# Design review: a nanobody against UPF0235 protein FJR47_04130

## The site and the starting binder

The target was UPF0235 protein FJR47_04130 from Sulfurimonas, possibly one domain of it. The binder was a nanobody, a single antibody domain that reaches its target mainly through three loops, CDR1 to CDR3. Residues are numbered sequentially along each chain.

Target sequence: MKARDLECIFYEWDRDVLVLNILGTPAAKRDVIGKVRGNQLKVSVKAQPEGGRATDYMVSFLAKEFGVSASNIEVVYGRESIHKQLRIKAPKKLPKVIEYK

Starting binder sequence: QVQLVESGGGSVQAGGSLRLSCAASGYTSSILRMGWFRQAPGKEREGVAALYTDNSRTYYADSVKGRFTVSLDNAKNTVYLQMNSLKPEDTALYYCAARGRRAPLLPGEEGYGYWGQGTQVTVSA

Modelled complex:
Amino acid sequence: MKARDLECIFYEWDRDVLVLNILGTPAAKRDVIGKVRGNQLKVSVKAQPEGGRATDYMVSFLAKEFGVSASNIEVVYGRESIHKQLRIKAPKKLPKVIEYK
Amino acid sequence: QVQLVESGGGSVQAGGSLRLSCAASGYTSSILRMGWFRQAPGKEREGVAALYTDNSRTYYADSVKGRFTVSLDNAKNTVYLQMNSLKPEDTALYYCAARGRRAPLLPGEEGYGYWGQGTQVTVSA
């Protein structure tokens, strides 16, 4: 089945919480929210891939981009992996690829 | 834990209608999304319709748009699938499924952790 409009596969809303699948790229030249790839949103950060440090850096970057404090972002899984799922509580700003619900 | 029980399946002639029900029980407050899937003989199971329990936003497979309607009765914790203008190609075993609020966000049926037993729908020419 083609699920194009059946579900958003890289994010969904749980009340005011944005659940977001991330494909991380550490050691990049820029901190940037990139394009959707499959069921993941690409996110590049300058931080080096040292255990969870790149993830902590990414959370801080995303906190600014979504207009929340870092404490409102939970890493559900993937702290030491490029494949991550985050829960972002009550984001005040959204990238264009994400529709508010 | 959540239990799902489908009902309402049966046999109808093409052009007819059926209404499927899926009653949820147990820890139903944990459910974020409910969906209907179907499996015809010799085919892979496919998504038919889904809705989010918080805002009732609905989604449909292209093959059923305009003919099927999914809805939620929160008071009864029951999801319905109204199937109109039925075709022989709609013949299948229909499953209700649910995805919890903290389940992995995966494509298709992979993220659904709770399933009913299925109810048969048979549409004769």

The structures and the outcomes described here were all computed; none was measured.

The target site combined strands and loops. Glu12, Asp14 and Glu74 gave it negative charge, Arg15, Arg87 and Lys101 positive charge, and Leu6, Ile9, Phe10 and Val19 greasy surface. In the starting model, binder Arg99 and Arg101 formed salt bridges (pairings of opposite charge) with target Glu12 and Asp14, while binder Leu105 lay against Ile9, Tyr11, Glu12 and Asn21.

## CDR2 and the Glu74 patch

Trial 1 made two replacements, asparagine 55 to glutamate in CDR2 and arginine 102 to tyrosine in CDR3. The interaction made by this variant was predicted to gain strength over the reference, and both were carried forward. Arg102 had paired with target Glu74 but sat near the like charge of Arg87. Tyr102 hydrogen-bonded to Glu74 and packed against Glu74, Val76 and Arg87. The ring probably suited this mixed patch, though Glu55 had no steady contact and the two effects were not separated.

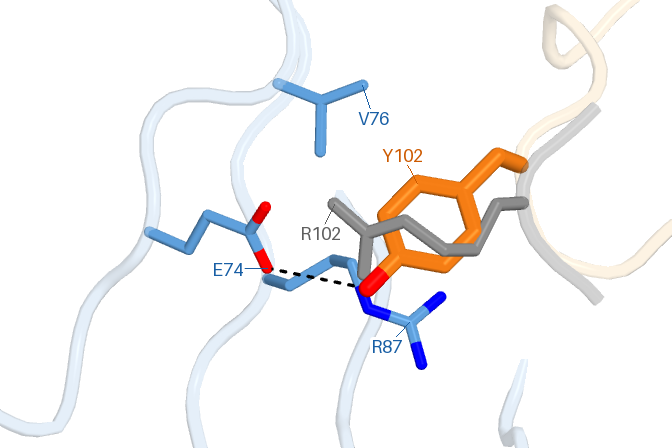
Close-up of arginine 102 to tyrosine, with the old side chain gray, the new one orange, and target residues Glu74, Val76 and Arg87 blue. In every panel, a dashed line is a polar contact in that particular model; the text counts only contacts that most of the models share.

Trial 2 tested tyrosine 102 to serine, in CDR3. It was a large predicted loss for binding, and the reference kept Tyr102. The tyrosine's hydrogen bond to Glu74 and its packing on Glu74, Val76 and Arg87 were at stake, and the model could not place the serine reliably. Serine can still hydrogen-bond but has no ring, so lost packing is a likely reason.

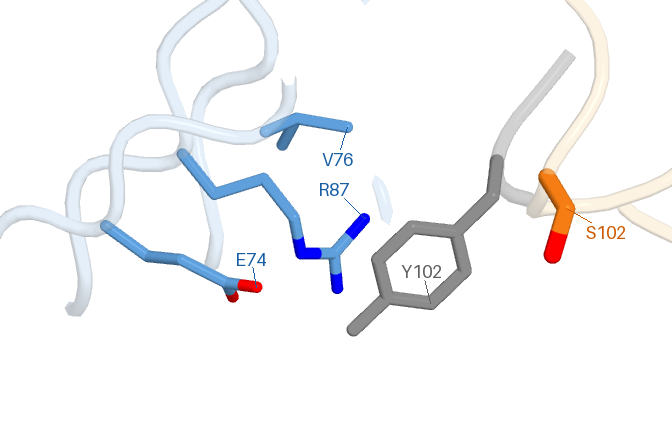
Close-up of tyrosine 102 to serine beside target residues Glu74, Val76 and Arg87.

## CDR3 against Glu12 and Asn21

Trial 3 combined serine 56 to glycine in CDR2 with arginine 99 to lysine and tyrosine 112 to phenylalanine in CDR3. Together they were likely an improvement, by prediction, and all three entered the reference. Lys99 kept the salt bridge with target Glu12 but not Arg99's packing. Residue 56 had no steady contact before or after, and residue 112 lost only a marginal touch on Leu6. Nearby, Asp54 and Arg101 both came to pack on target Arg15. The contacts do not show which replacement mattered.

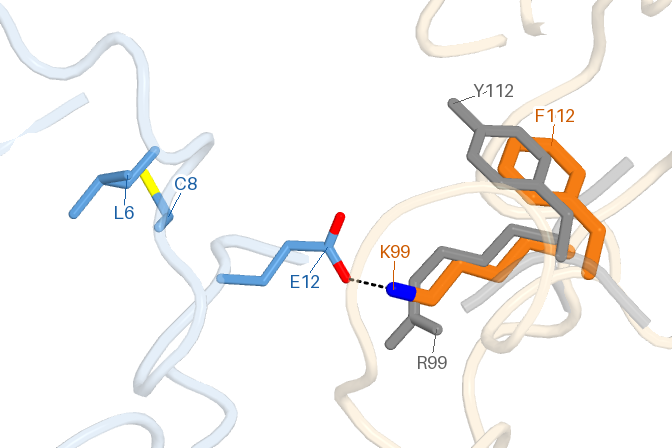
Close-up of arginine 99 to lysine and tyrosine 112 to phenylalanine, with target residues Leu6, Cys8 and Glu12.

Trial 4 examined leucine 105 to asparagine, in CDR3. When you put this replacement into the binder, predicted affinity for the target falls a long way; Leu105 stayed. The leucine had packed on Phe10, Tyr11, Glu12, Val19 and Asn21. Asparagine packed only on Cys8, although its side chain gained a hydrogen bond to the backbone of Ile9 and its own backbone bonded to Asn21 and Asn39. A polar side chain probably paid too much for leaving that largely greasy contact.

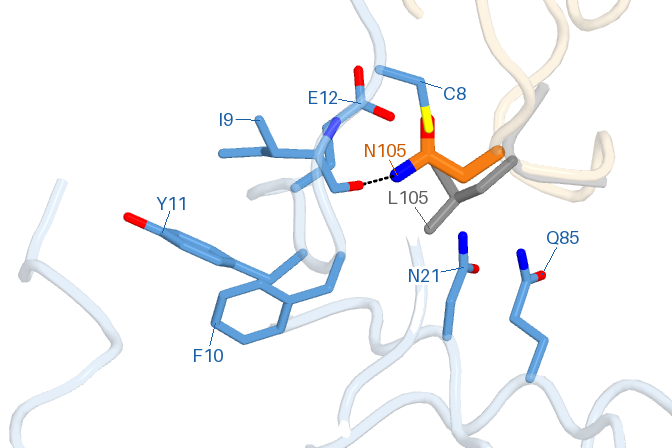
Close-up of leucine 105 to asparagine, with target residues Cys8, Ile9, Phe10, Tyr11, Glu12, Asn21 and Gln85.

## The Asp14, Arg15 and Lys101 edge

Trial 5 paired leucine 32 to phenylalanine in CDR1 with glutamate 55 to lysine in CDR2. The interaction made by this variant was predicted to lose much of its strength against the reference, which stayed unchanged. Leu32 had packed on target Glu12 and Asp14, and Glu55 had made slight contact with Lys101. Neither new side chain settled into a dependable position. Lys55 would bring like charge towards Lys101, a plausible part of the loss, but the pair was not separated.

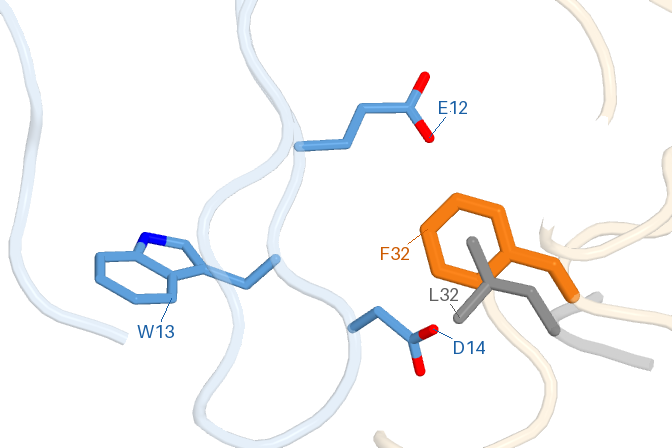
Close-up of leucine 32 to phenylalanine near target residues Glu12, Trp13 and Asp14.

Trial 6 changed arginine 101 to asparagine, in CDR3. This was a large predicted loss for binding, so Arg101 remained. The arginine had formed a salt bridge with Asp14 and packed on Asp14 and Arg15. Asparagine kept some packing on Asp14 and a hydrogen bond to it, and the backbone bond to Arg87 survived. Having no charge, it could not replace the salt bridge, which probably contributed to the loss.

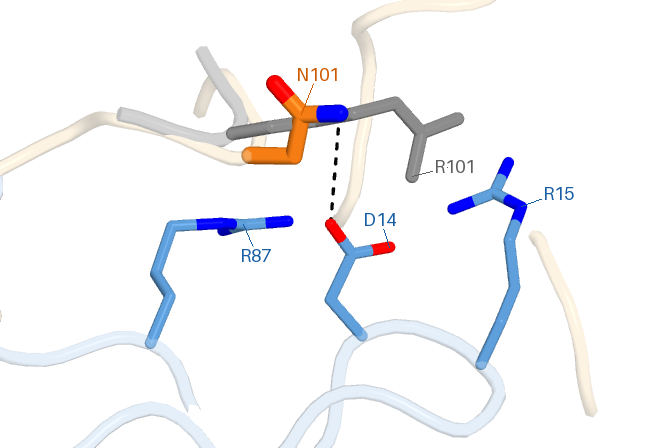
Close-up of arginine 101 to asparagine, with target residues Asp14, Arg15 and Arg87.

## Glu12 and Glu74 revisited

Trial 7 brought in threonine 58 to arginine in CDR2, with lysine 99 to arginine and tyrosine 102 to arginine in CDR3. The set was likely a setback, by prediction, and none of it was kept. Arg58 made no steady contact, and Arg99 held the salt bridge with Glu12. Arg102 paired with Glu74 but gave up the tyrosine's packing and again sat near Arg87. That trade may have hurt, though the replacements came together.

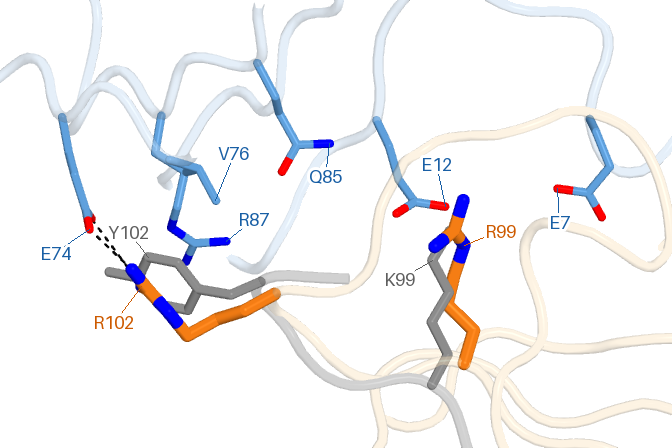
Close-up of tyrosine 102 to arginine and lysine 99 to arginine, with target residues Glu7, Glu12, Glu74, Val76, Gln85 and Arg87.

Trial 8 joined glutamate 55 to asparagine in CDR2 with lysine 99 to arginine in CDR3. When you put this pair into the binder, predicted affinity for the target falls sharply; the reference was unchanged. Both residues kept their former contacts, slight at Lys101 and a salt bridge at Glu12. Elsewhere, Tyr102 lost packing on Glu74 and Leu105 lost packing on Val19. Losing the negative charge at 55 may have mattered, but the contacts do not account for so large a drop.

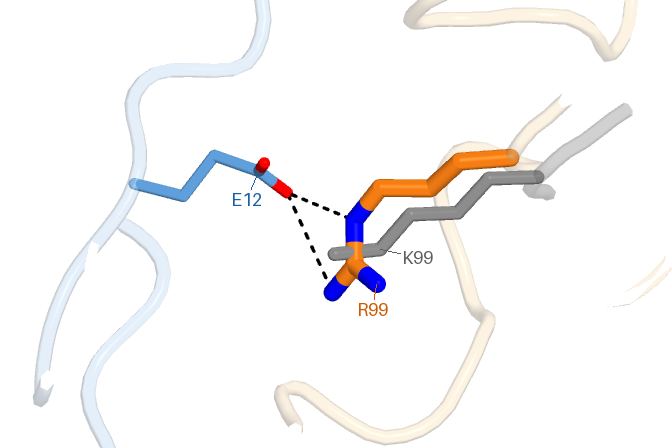
Close-up of lysine 99 to arginine beside target residue Glu12.

Trial 9 combined leucine 32 to phenylalanine in CDR1 with arginine 101 to lysine and tyrosine 102 to tryptophan in CDR3. The interaction made by this variant was predicted to lose a great deal of strength against the reference, which kept all three original residues. They had covered Glu12 and Asp14, paired with Asp14, and packed around Glu74, respectively. None of the new side chains could be placed with assurance. Lysine keeps the charge and tryptophan the aromaticity, so those properties alone were evidently not enough in this combination.

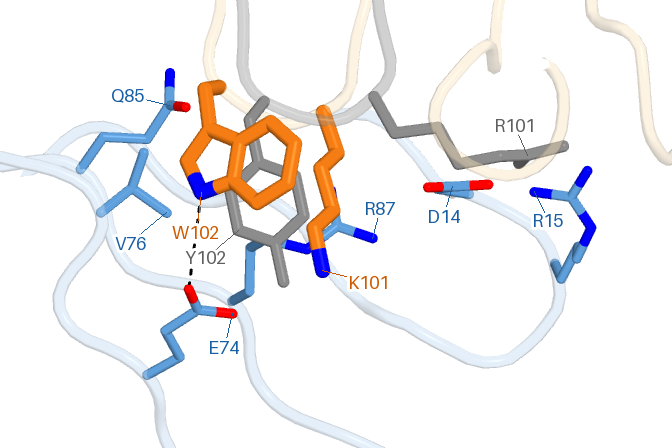
Close-up of arginine 101 to lysine and tyrosine 102 to tryptophan, with target residues Asp14, Arg15, Glu74, Val76, Gln85 and Arg87.

## CDR2 and the outer part of CDR3

Trial 10 replaced arginine 57 with glutamine, in CDR2. It was a predicted gain for binding, and Gln57 joined the reference. Neither side chain had a steady target contact, so position 57 itself does not explain the result. The recorded change lay nearby, where binder Asp54 gained a salt bridge with target Arg15.

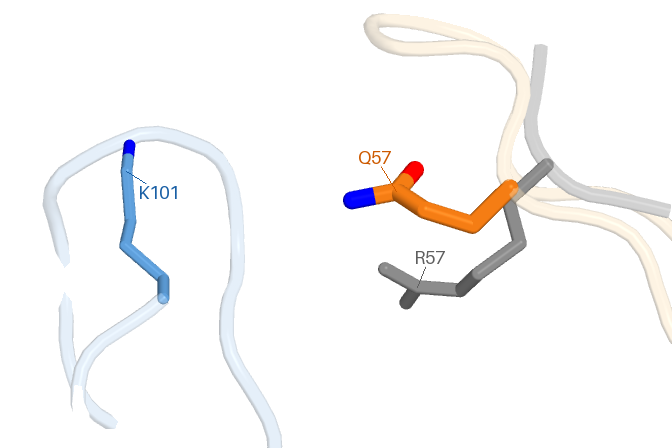
Close-up of arginine 57 to glutamine, with target residue Lys101.

Trial 11 introduced proline 104 to aspartate and glycine 108 to asparagine, both in CDR3. The pair was likely a severe setback, by prediction, and was dropped. Pro104 had only grazed target Tyr77 and Gln85, and Gly108 had grazed Lys2 and Leu6. The new residues had no trustworthy placement, so their contacts cannot be compared. Asparagine is bulkier than glycine and may have crowded the loop.

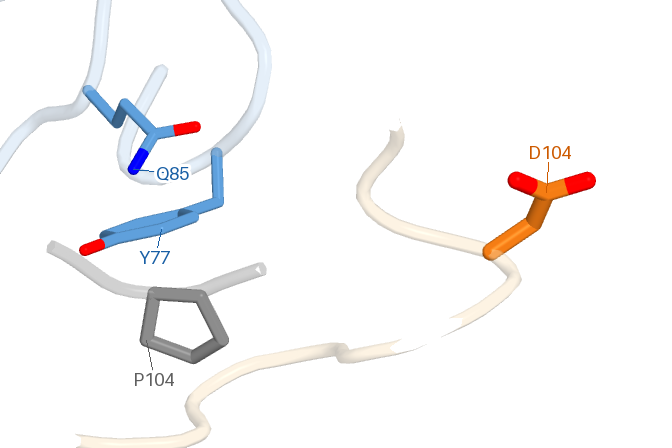
Close-up of proline 104 to aspartate, laid onto the earlier design's pose, with target residues Tyr77 and Gln85.

Trial 12 tried alanine 50 to leucine, in CDR2. When you put this replacement into the binder, predicted affinity for the target holds; the reference still kept Ala50. The alanine had made slight contact with target Leu6, whereas the larger leucine packed on it. Tyr102 also gained a hydrogen bond to Arg87. The extra greasy contact was plausible chemistry, but brought no clear predicted benefit.

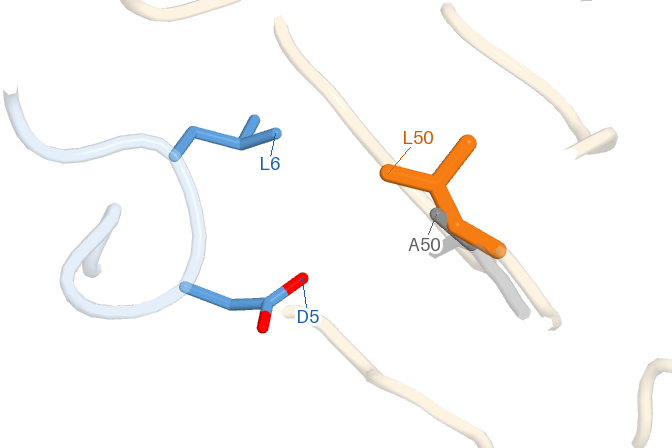
Close-up of alanine 50 to leucine, with target residues Asp5 and Leu6.

## CDR1 and CDR3 side by side

Trial 13 changed arginine 33 to tyrosine in CDR1, with tyrosine 102 to threonine and proline 107 to tyrosine in CDR3. The interaction made by this variant was predicted to lose strength heavily against the reference, which was retained. Arg33 had lightly touched Leu6 and Glu12, Pro107 had done the same at Cys8 and Asn39, and Tyr102 had packed around Glu74. The replacements had no clear modelled positions. Threonine lacks the ring that had covered Val76, a likely contributor.

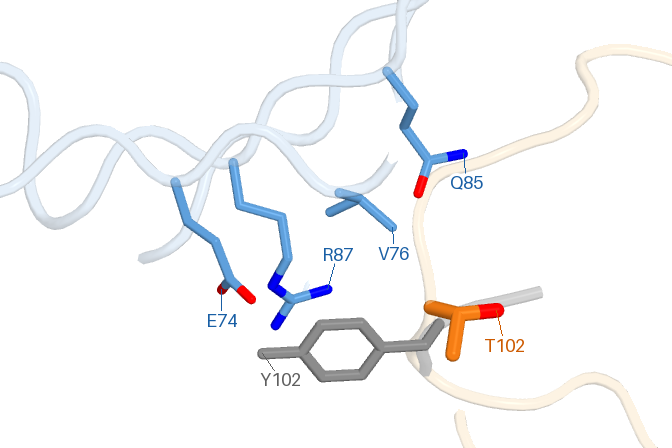
Close-up of tyrosine 102 to threonine, laid onto the earlier design's pose, with target residues Glu74, Val76, Gln85 and Arg87.

Trial 14 set leucine 32 to glutamate in CDR1 alongside lysine 99 to valine and arginine 101 to leucine in CDR3. This was a large predicted loss for binding, and nothing was carried forward. Leu32 had packed on Glu12 and Asp14, Lys99 had paired with Glu12, and Arg101 with Asp14. The new side chains could not be located reliably. Removing two positive charges and adding a negative one beside acidic residues probably weakened the fit.

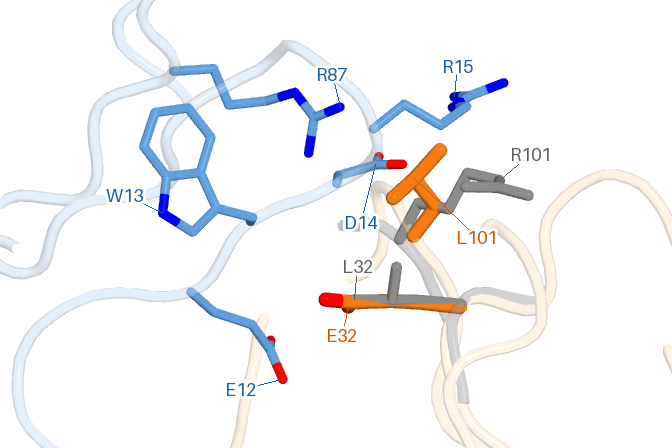
Close-up of arginine 101 to leucine and leucine 32 to glutamate, laid onto the earlier design's pose, with target residues Glu12, Trp13, Asp14, Arg15 and Arg87.

## The Leu6 surface and the Asn21 strand

Trial 15 put together tyrosine 59 to isoleucine in CDR2 with alanine 103 to valine and leucine 105 to phenylalanine in CDR3. The trio was likely a major setback, by prediction, and the reference stood. Tyr59 had packed on Asp5 and Leu6, Ala103 had made a backbone hydrogen bond to Gln85, and Leu105 had packed on Cys8, Phe10, Tyr11, Glu12 and Asn21. The model left the new arrangement uncertain. Added bulk at 103 and 105 may have fitted poorly.

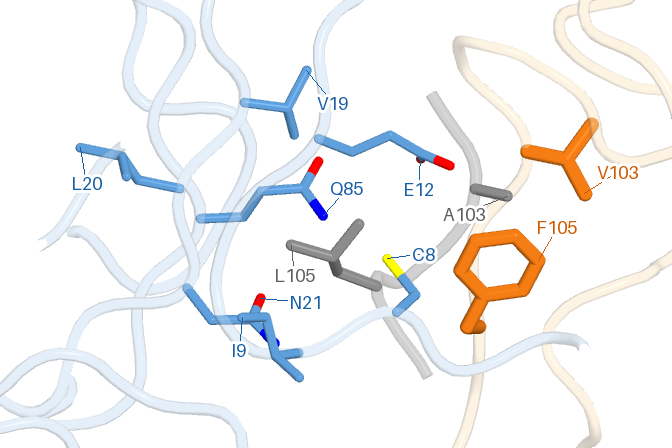
Close-up of leucine 105 to phenylalanine and alanine 103 to valine, laid onto the earlier design's pose, with target residues Cys8, Ile9, Glu12, Val19, Leu20, Asn21 and Gln85.

Trial 16 altered arginine 33 to phenylalanine in CDR1 and glutamate 55 to glutamine in CDR2. When you put both into the binder, predicted affinity for the target falls steeply; neither was kept. Arg33 had only skimmed Leu6 and Glu12, but Glu55 now formed a salt bridge with Lys101. Neither replacement took a reliable position. Neutral glutamine cannot form that salt bridge, which may explain part of the loss.

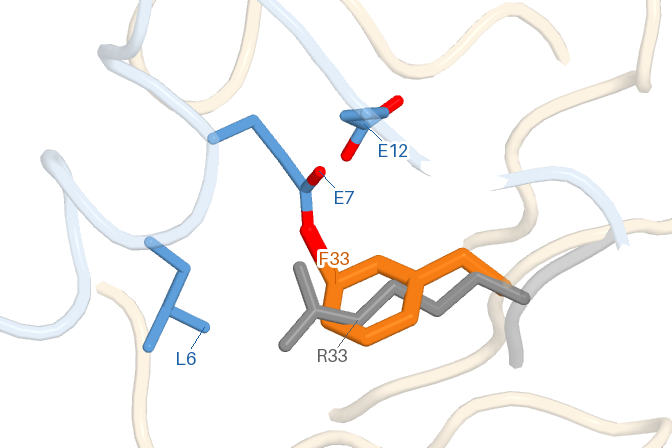
Close-up of arginine 33 to phenylalanine, with target residues Leu6, Glu7 and Glu12.

Trial 17 moved tyrosine 52 to leucine and tyrosine 59 to histidine, both in CDR2. The interaction made by this variant was predicted to lose much strength against the reference, which kept both tyrosines. Tyr52 had hydrogen-bonded to and packed on Glu12; Leu52 merely brushed Lys101. Tyr59's packing on Asp5 and Leu6 vanished with His59. Leucine's inability to hydrogen-bond through its side chain was probably one cost.

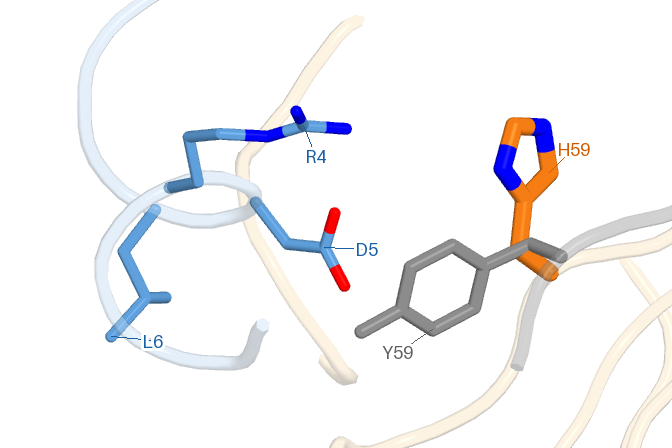
Close-up of tyrosine 59 to histidine, with target residues Arg4, Asp5 and Leu6.

Trial 18 shortened tyrosine 59 to serine in CDR2 and leucine 105 to serine in CDR3. The pair was a large predicted loss for binding, leaving the reference as it was. Tyr59 had covered Asp5 and Leu6, and Leu105 had packed from Cys8 to Asn21. The serines had no dependable placement. Both are smaller and offer less packing surface, a likely reason for the fall.

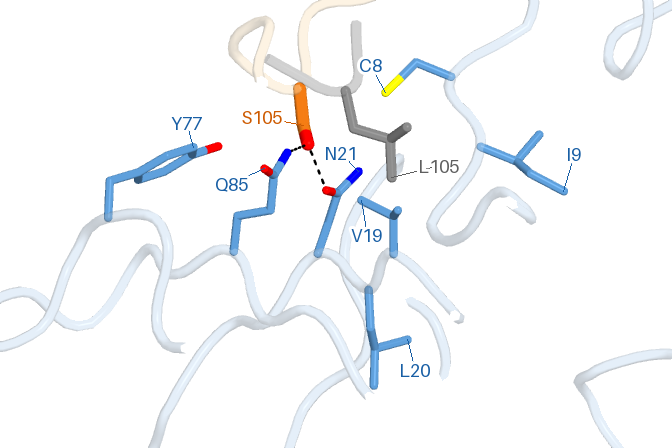
Close-up of leucine 105 to serine, with target residues Cys8, Ile9, Val19, Leu20, Asn21, Tyr77 and Gln85.

Trial 19 assembled glutamate 55 to arginine in CDR2 with arginine 101 to lysine and leucine 105 to tyrosine in CDR3. The set was likely a serious setback, by prediction, and was not adopted. Glu55 had paired with Lys101, Arg101 with Asp14, and Leu105 had filled the contact around Phe10 and Asn21. The new side chains remained unresolved in the model. Arg55 would set like charge against Lys101, one plausible cost among three changes.

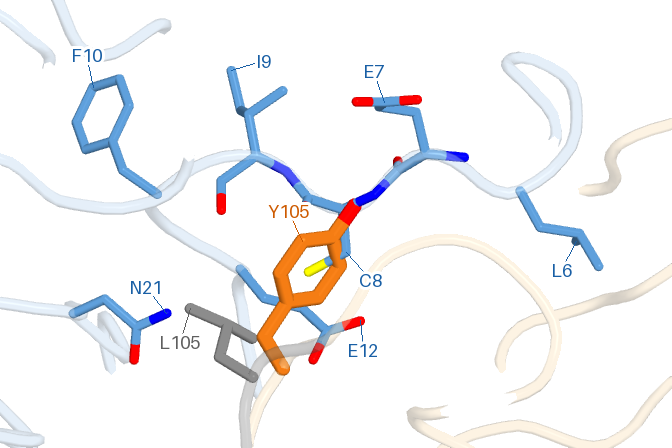
Close-up of leucine 105 to tyrosine, laid onto the earlier design's pose, with target residues Leu6, Glu7, Cys8, Ile9, Phe10, Glu12 and Asn21.

## The final binder

The best design was the reference set in trial 10. It carried Glu55, Gly56, Gln57, Lys99, Tyr102 and Phe112, and was predicted to bind far better than the starting binder.

Final binder sequence: QVQLVESGGGSVQAGGSLRLSCAASGYTSSILRMGWFRQAPGKEREGVAALYTDEGQTYYADSVKGRFTVSLDNAKNTVYLQMNSLKPEDTALYYCAAKGRYAPLLPGEEGFGYWGQGTQVTVSA

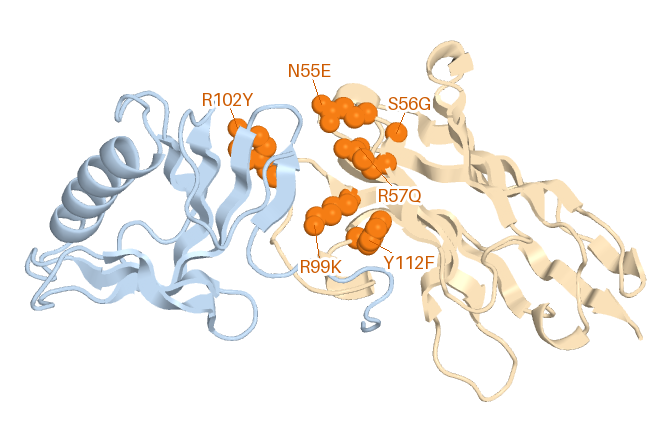
The whole final complex, with the target pale blue, the binder pale orange, and the side chains that differ from the start shown as orange spheres.

## What this target wants from a binder

The predictions favor a CDR3 that carries much of the interface. Position 105 wants leucine against the greasy surface around Phe10: asparagine failed alone, while serine, phenylalanine and tyrosine failed only in company. Position 102 wants tyrosine, which combines a ring for Val76 and Arg87 with a hydrogen bond to Glu74. Serine there was a large loss by itself.

Position 101 favors arginine facing Asp14. Asparagine alone was costly, and lysine and leucine appeared only in losing combinations. Position 99 needs positive charge for Glu12; lysine looks preferable to arginine, but that choice was never isolated.

In CDR2, the predictions favor glutamate at 55, facing Lys101, and tyrosines at 52 and 59, although each was tested only alongside other changes. Glutamine at 57 helped without a direct contact of its own, and leucine at 50 made no real difference. In CDR1, leucine 32 and arginine 33 are best left alone for now, since their replacements were never tried singly.

The predictions advise against positive charge near Lys101, negative charge near Glu12 and Asp14, and small or polar side chains where Leu105 packs. Replacing several contact residues at once also hides which one matters, so single replacements at 32, 33, 52, 55, 59 and 99 would teach the most next.